Q: The target is a HIRAN domain-containing protein from Gordonibacter sp., possibly just one domain of it, and the binder is a 92-residue minibinder.

Target sequence: MYEPSKHYATFNIRGMQFSESALVVGSLKVGDKLKLVPEFDNPFDSQAIAVYTGKTRLGYVPREMNELLSMFLYYGYEDAFTCRILAIDLTEHPAKQITAAIYIKDARKK

Starting binder: SKKKLKKFLKKVRKKIRKYRKSGRIKKIEKRLRKIGYTESEIDIGFDFIDKNKLGGDDDDEDVDEDEVEKLTDKDVIQGFNQAYTAARHLSQ

Predicted starting complex, target first:
């Protein structure tokens, strides 16, 4: 069966306790689109990929997923990826509160 | 918003004070350990709530008692999580 997008990865957003996420988590909904913002000039990790809702950084993509993803983002393939919230449980530890998924869009001619 | 979070945490603080008087706070602490907090992390979150560190106003007189009464254990856990997150963010 033809699939217009392919699941790339599912992850818990990391480092939410180090951002202003507490101010916005109450307004998030399952299905909300998130933005992947690479931090190529991050002195601690040039492969770091921040996860945003609007103008607020929620946290980061887990480091173990970043090598390939950061490379594609560096070379301008950001439109090939979408990121959305799959699950929210604000009664969990901050490290497990938001589950997000990244999908790869089908860029092939039909 | 920060204002909305301040108001929510004031209610949570009052509910926690009631839970301490009734002994129910032990159940909340047990649940916090179960979801993965260490003892020091639990101390951080409660200290933030108890001292109203998000806001400058320590007065609980503005808190709607009916709204505090309606808060559930889940609301208290959510309030703790937001307080802990805020505490860690402000300490960096």
């Amino acid at each position: 069966m033809y699939e217009p997008s392919k699941h790339y990865a599912t992850f818990n957003i990391r480092g939410m306790q180090f951002s202003e996420s507490a101010l916005v988590v109450g307004s998030l909904k399952v299905g909300d689109k998130l933005k992947l913002v690479p931090e190529f000039d991050n002195p601690f990790d040039s492969q770091a990929i921040a996860v945003y809702t609007g103008k607020t950084r929620l946290g980061y993509v887990p480091r173990e997923m970043n090598e390939l993803l950061s490379m594609f983002l560096y070379y301008g393939y950001e439109d090939a990826f979408t990121c959305r919230i799959l699950a929210i449980d604000l009664t969990e530890h901050p490290a497990k509160q938001i589950t997000a998924a990244i999908y790869i869009k089908d860029a092939r001619k039909k | 918003s920060k204002k909305k979070l301040k108001k929510f945490l004031k209610k949570v603080r009052k509910k926690i004070r009631k839970y301490r008087k009734s002994g129910r706070i032990k159940k909340i602490e047990k649940r916090l350990r179960k979801i993965g907090y260490t003892e020091s992390e639990i101390d951080i979150g409660f200290d933030f709530i108890d001292k109203n560190k998000l806001g400058g106003d320590d007065d609980d007189e503005d808190v709607d008692e009916d709204e505090v009464e309606k808060l559930t254990d889940k609301d208290v856990i959510q309030g703790f999580n937001q307080a802990y997150t805020a505490a860690r963010h402000l300490s960096q």

Where is the site?

A: It spans two stretches of the target: a loop and helix from M16 to G26, and a loop from L90 to Q97. The binder lays its fifth helix across both, flanked by its N-terminus and by I35 and Y37. All structures and outcomes here are computational predictions, with no binding measurements behind them. Each trial is compared with the parent, the best design so far.

Q: What does N81->H do, in the binder's fifth helix?

A: Predicted affinity decreases sharply. N81 hydrogen-bonds to the backbone of target L90 and E92, whereas the histidine variant cannot be placed with confidence. A ring may be unable to reproduce the small amide's bonding geometry.

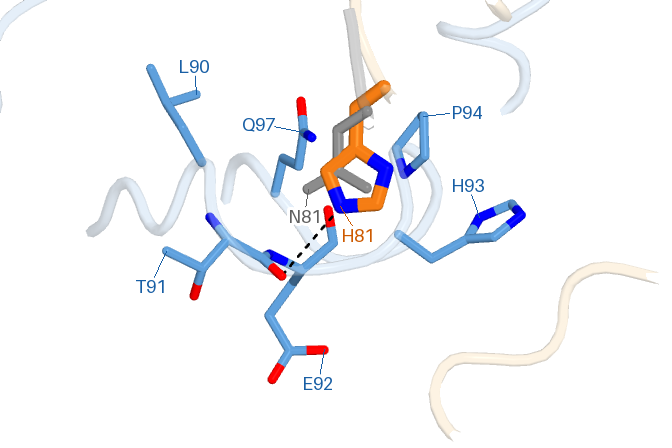
Binder N81->H near target L90, E92 and P94, with the old side chain gray, the new one orange and target residues blue. Dashes in these pictures mark polar contacts in a single prediction; only those that persist from model to model count as bonds in the text.

Q: And H89->Y, near the end of that helix?

A: This is predicted to boost binding, and it becomes the parent. H89 makes backbone hydrogen bonds with target Q17 and F18. Tyrosine gives these up but lies against the target from Q17 through E20. Binder T85, R88 and Q92 also lose contacts, so the larger ring's fit seems to outweigh several losses.

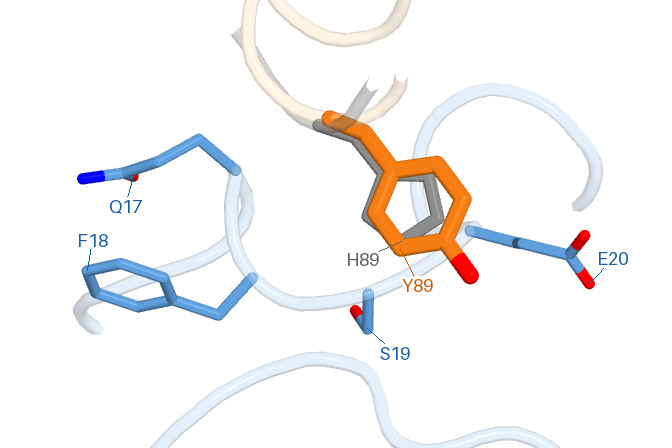
Binder H89->Y with target Q17, F18, S19 and E20.

Q: What about I77->M, earlier in the helix?

A: The variant outperforms the parent in silico, so M77 is carried forward. Both side chains rest on target T91. Flexible, unbranched methionine may settle there more comfortably, though the contacts alone don't explain the gain.

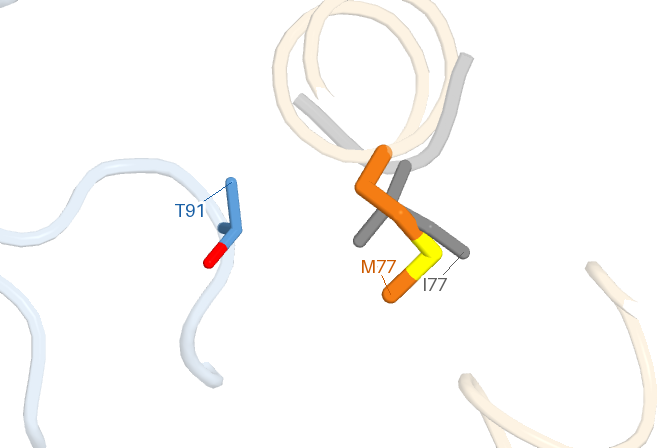
Binder I77->M with target T91.

Q: How does L5->I fare, in the first helix?

A: It is predicted to bind far more weakly. Leucine touches target A22 and L23, while isoleucine reaches only L23, and binder S1 loses its backbone hydrogen bond to L23. Branching closer to the backbone probably shifts how the N-terminus sits.

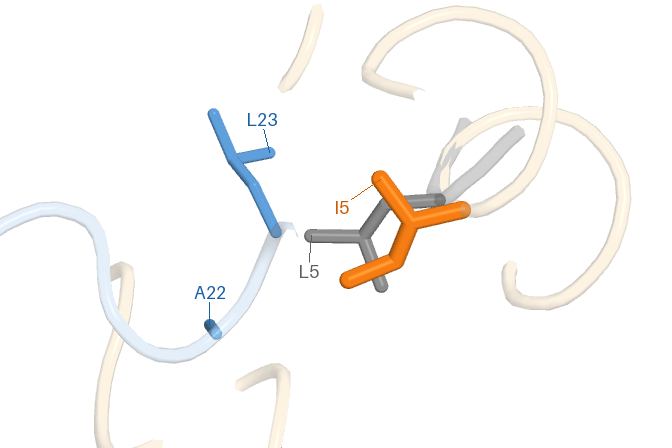
Binder L5->I with target A22 and L23.

Q: What happens with N81->V?

A: It is a much poorer predicted binder, with no reliable pose. Valine has no polar side-chain atoms to replace asparagine's hydrogen bonds to the backbone of target L90 and E92, which likely removes an anchor.

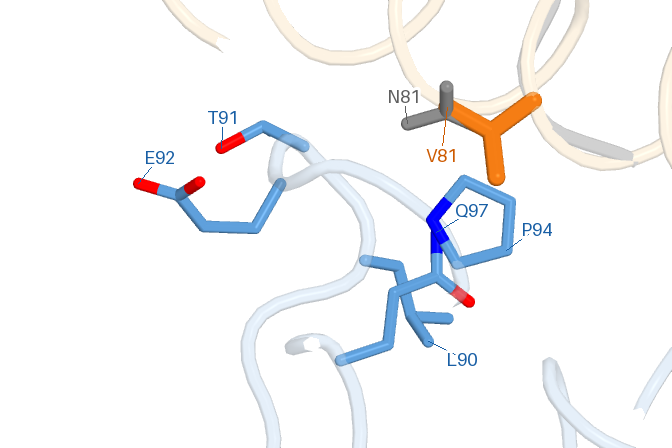
Binder N81->V, overlaid on the parent's pose, near target L90, E92 and P94.

Q: And R88->Q, in the fifth helix?

A: Predicted affinity is essentially unchanged, and the parent stays. Glutamine leans on target Q17 as arginine does, and binder N81 adds a hydrogen bond to the backbone of target T91. The positive charge appears dispensable.

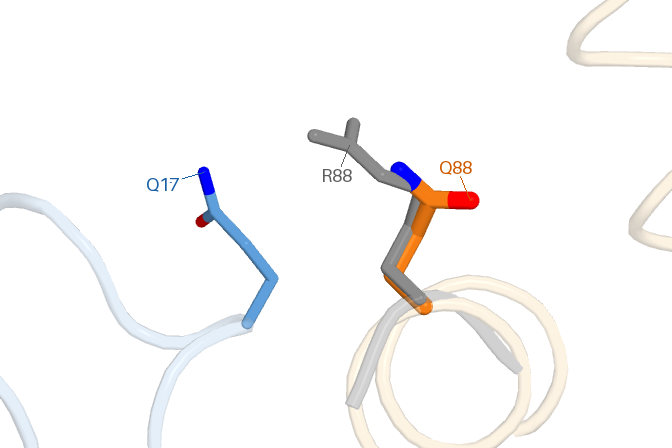
Binder R88->Q with target Q17.

Q: What does Q82->M do, midway along that helix?

A: The mutation is predicted to diminish binding. Glutamine hydrogen-bonds to the backbone of target A22 and sits against V25. Methionine only grazes them, apparently offering little in exchange for the lost bond.

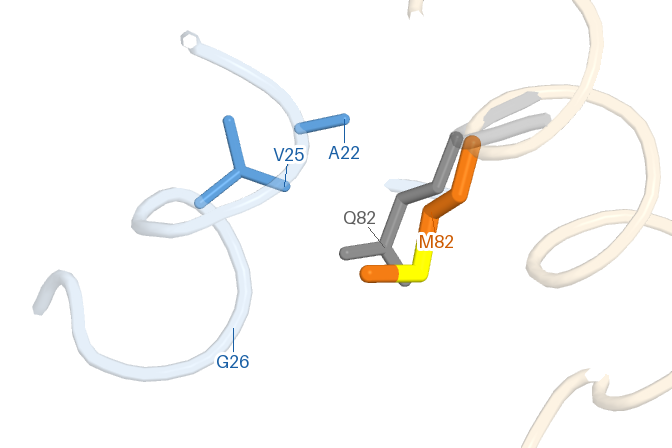
Binder Q82->M with target A22, V25 and G26.

Q: What about R88->S?

A: It underperforms badly in silico. Serine still touches target Q17, but binder Q92 loses a hydrogen bond to that residue's backbone. Since glutamine is tolerated, a longer side chain may be needed to support this end of the helix.

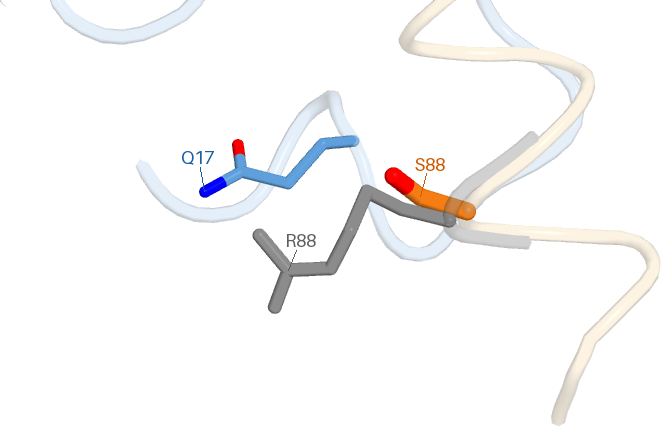
Binder R88->S with target Q17.

Q: How does N81->T fare?

A: Predicted affinity falls steeply, and the binder's placement is uncertain. Threonine can form hydrogen bonds, but its short, branched side chain probably cannot bridge the backbone of target L90 and E92. With histidine and valine, this points to a need for asparagine's particular shape and chemistry.

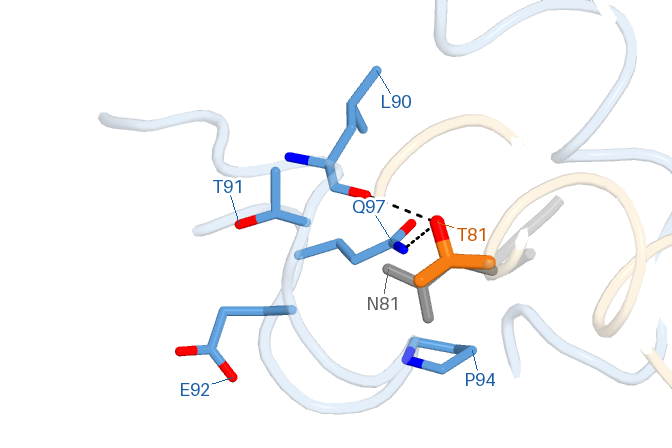
Binder N81->T near target L90, E92 and P94.

Q: And Q82->L?

A: This variant is predicted to bind more weakly. Leucine rests on target A22 but gives up the hydrogen bond and the V25 contact, and binder T85 also parts from A22. As with methionine, a nonpolar side chain seems an incomplete substitute in this parent.

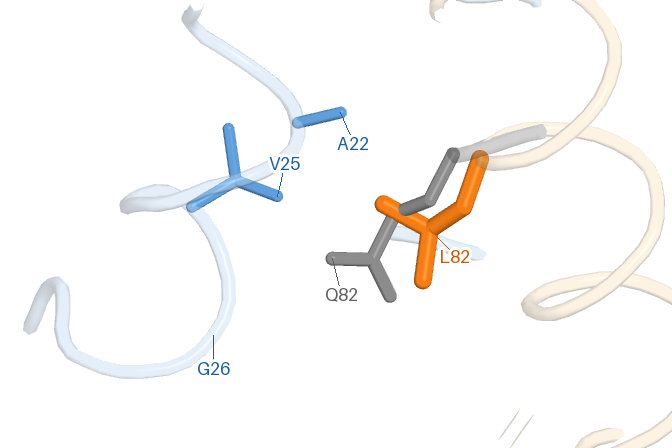
Binder Q82->L with target A22, V25 and G26.

Q: What happens with Y37->A, in the loop after the second helix?

A: It is predicted to diminish binding greatly, leaving no dependable pose. The tyrosine ring covers target H93 and P94, both good partners for an aromatic face. Alanine's methyl group is presumably too small to do so.

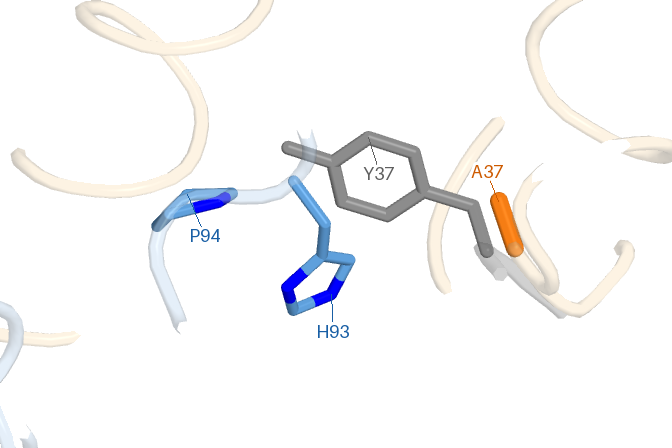
Binder Y37->A, overlaid on the parent's pose, near target H93 and P94.

Q: What about A86->Y, in the fifth helix?

A: Predicted affinity increases, and this is the new parent. Alanine hardly reaches target A22. Tyrosine spreads across target E20, A22 and L23 and hydrogen-bonds to E20, apparently filling unused space.

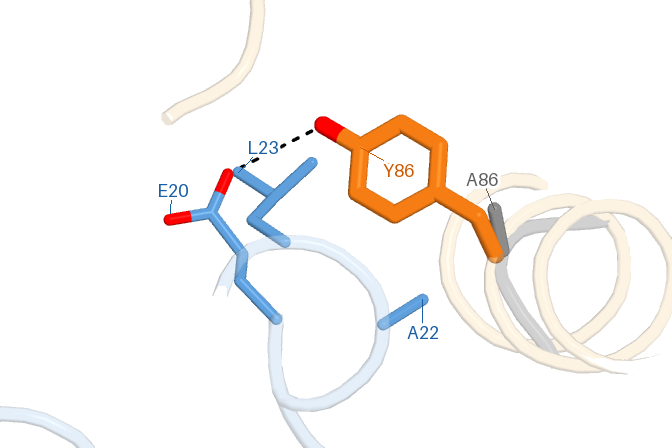
Binder A86->Y with target E20, A22 and L23.

Q: And its neighbor, T85->N?

A: That makes a poorer predicted binder. Threonine nestles against target M16 and A22. Asparagine instead touches target P94 and hydrogen-bonds to S21 and the Q17 backbone. Binder N81 gains a bond to the target's T91 backbone, while Y86 loses its bond to target E20. The new polar contacts seem not to repay the lost nonpolar packing.

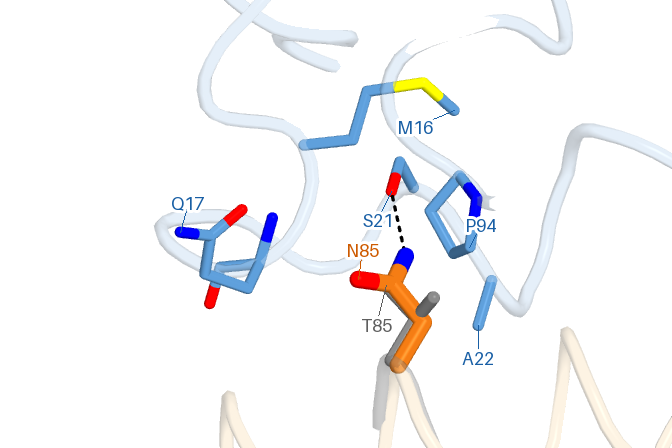
Binder T85->N with target M16, Q17, S21, A22 and P94.

Q: What does Y86->F do?

A: It performs about the same in silico, so tyrosine stays. Phenylalanine lacks the hydrogen bond to target E20 but still covers E20, A22 and L23. This suggests that the ring supplies most of the benefit.

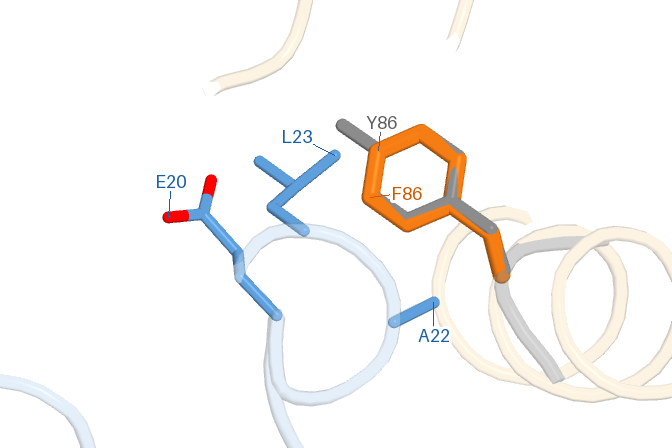
Binder Y86->F with target E20, A22 and L23.

Q: How does Q82->L fare in the parent carrying Y86?

A: Predicted binding holds roughly level, and Q82 is retained. Leucine again keeps only the contact with target A22, but this time binder T85 stays on A22 too. The Y86 ring may steady this patch, making glutamine's hydrogen bond less important.

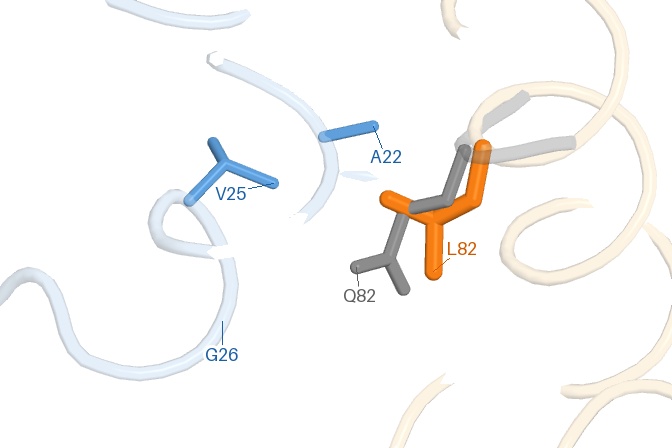
Binder Q82->L beside target A22, V25 and G26.

Q: What about I35->W, in the second helix?

A: It is predicted to bind much more weakly. Isoleucine touches target E92 and H93, and tryptophan keeps only E92. Binder N81 gains a bond to the target's T91 backbone, but Y86 loses its bond to target E20. The bulky ring may nudge the whole binder out of position.

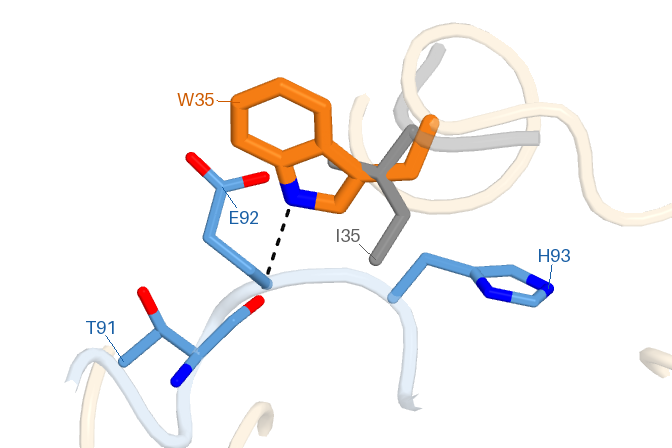
Binder I35->W with target T91, E92 and H93.

Q: And S1->D, at the N-terminus?

A: Predicted affinity barely moves, so the parent stands. S1 makes a backbone-to-backbone hydrogen bond with target L23, which aspartate merely brushes. That bond appears to contribute little by itself.

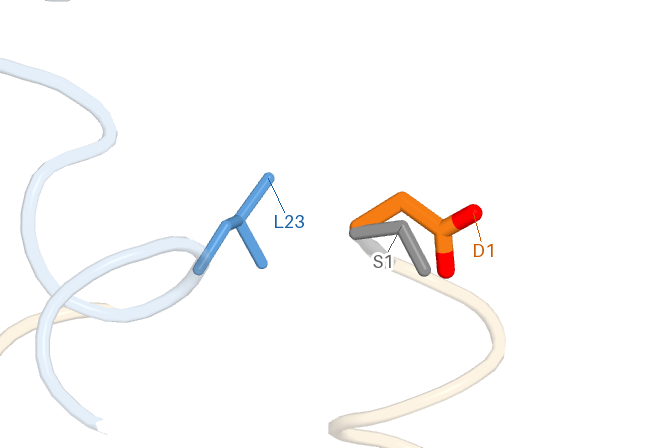
Binder S1->D with target L23.

Q: Which design is best overall?

A: The one carrying I77->M/A86->Y/H89->Y. It is a far better predicted binder than the starting design, and its interface is modelled with confidence.

Final binder: SKKKLKKFLKKVRKKIRKYRKSGRIKKIEKRLRKIGYTESEIDIGFDFIDKNKLGGDDDDEDVDEDEVEKLTDKDVMQGFNQAYTYARYLSQ

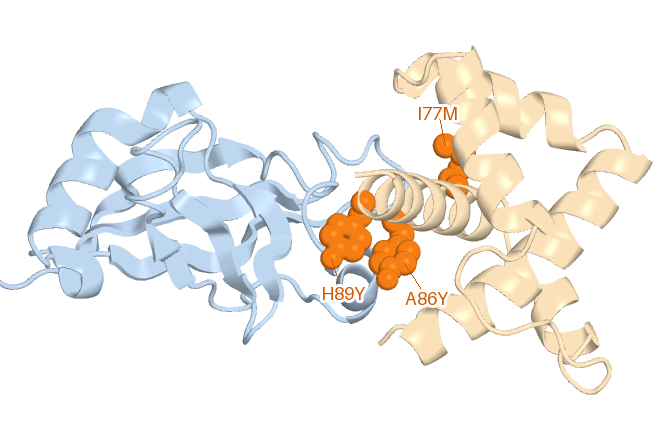
The final complex, with the target pale blue, the binder pale orange and the side chains that differ from the start as orange spheres.

Q: What does this target want from a binder?

A: Along the target's L90 to P94 loop, the predictions favor asparagine at binder position 81 to bond with the backbone, tyrosine at 37 over H93 and P94, methionine at 77 on T91, and isoleucine at 35.

Along the target's M16 to V25 stretch, they favor aromatic rings at binder positions 86 and 89, threonine at 85, leucine at 5, and a long side chain such as arginine or glutamine at 88. Glutamine is the safest choice at 82, though leucine is tolerated alongside Y86.

They argue against replacing binder N81, shrinking 37 or 88 to a very small residue, putting tryptophan at 35 or isoleucine at 5, and trading the packing at 85 for extra hydrogen bonds.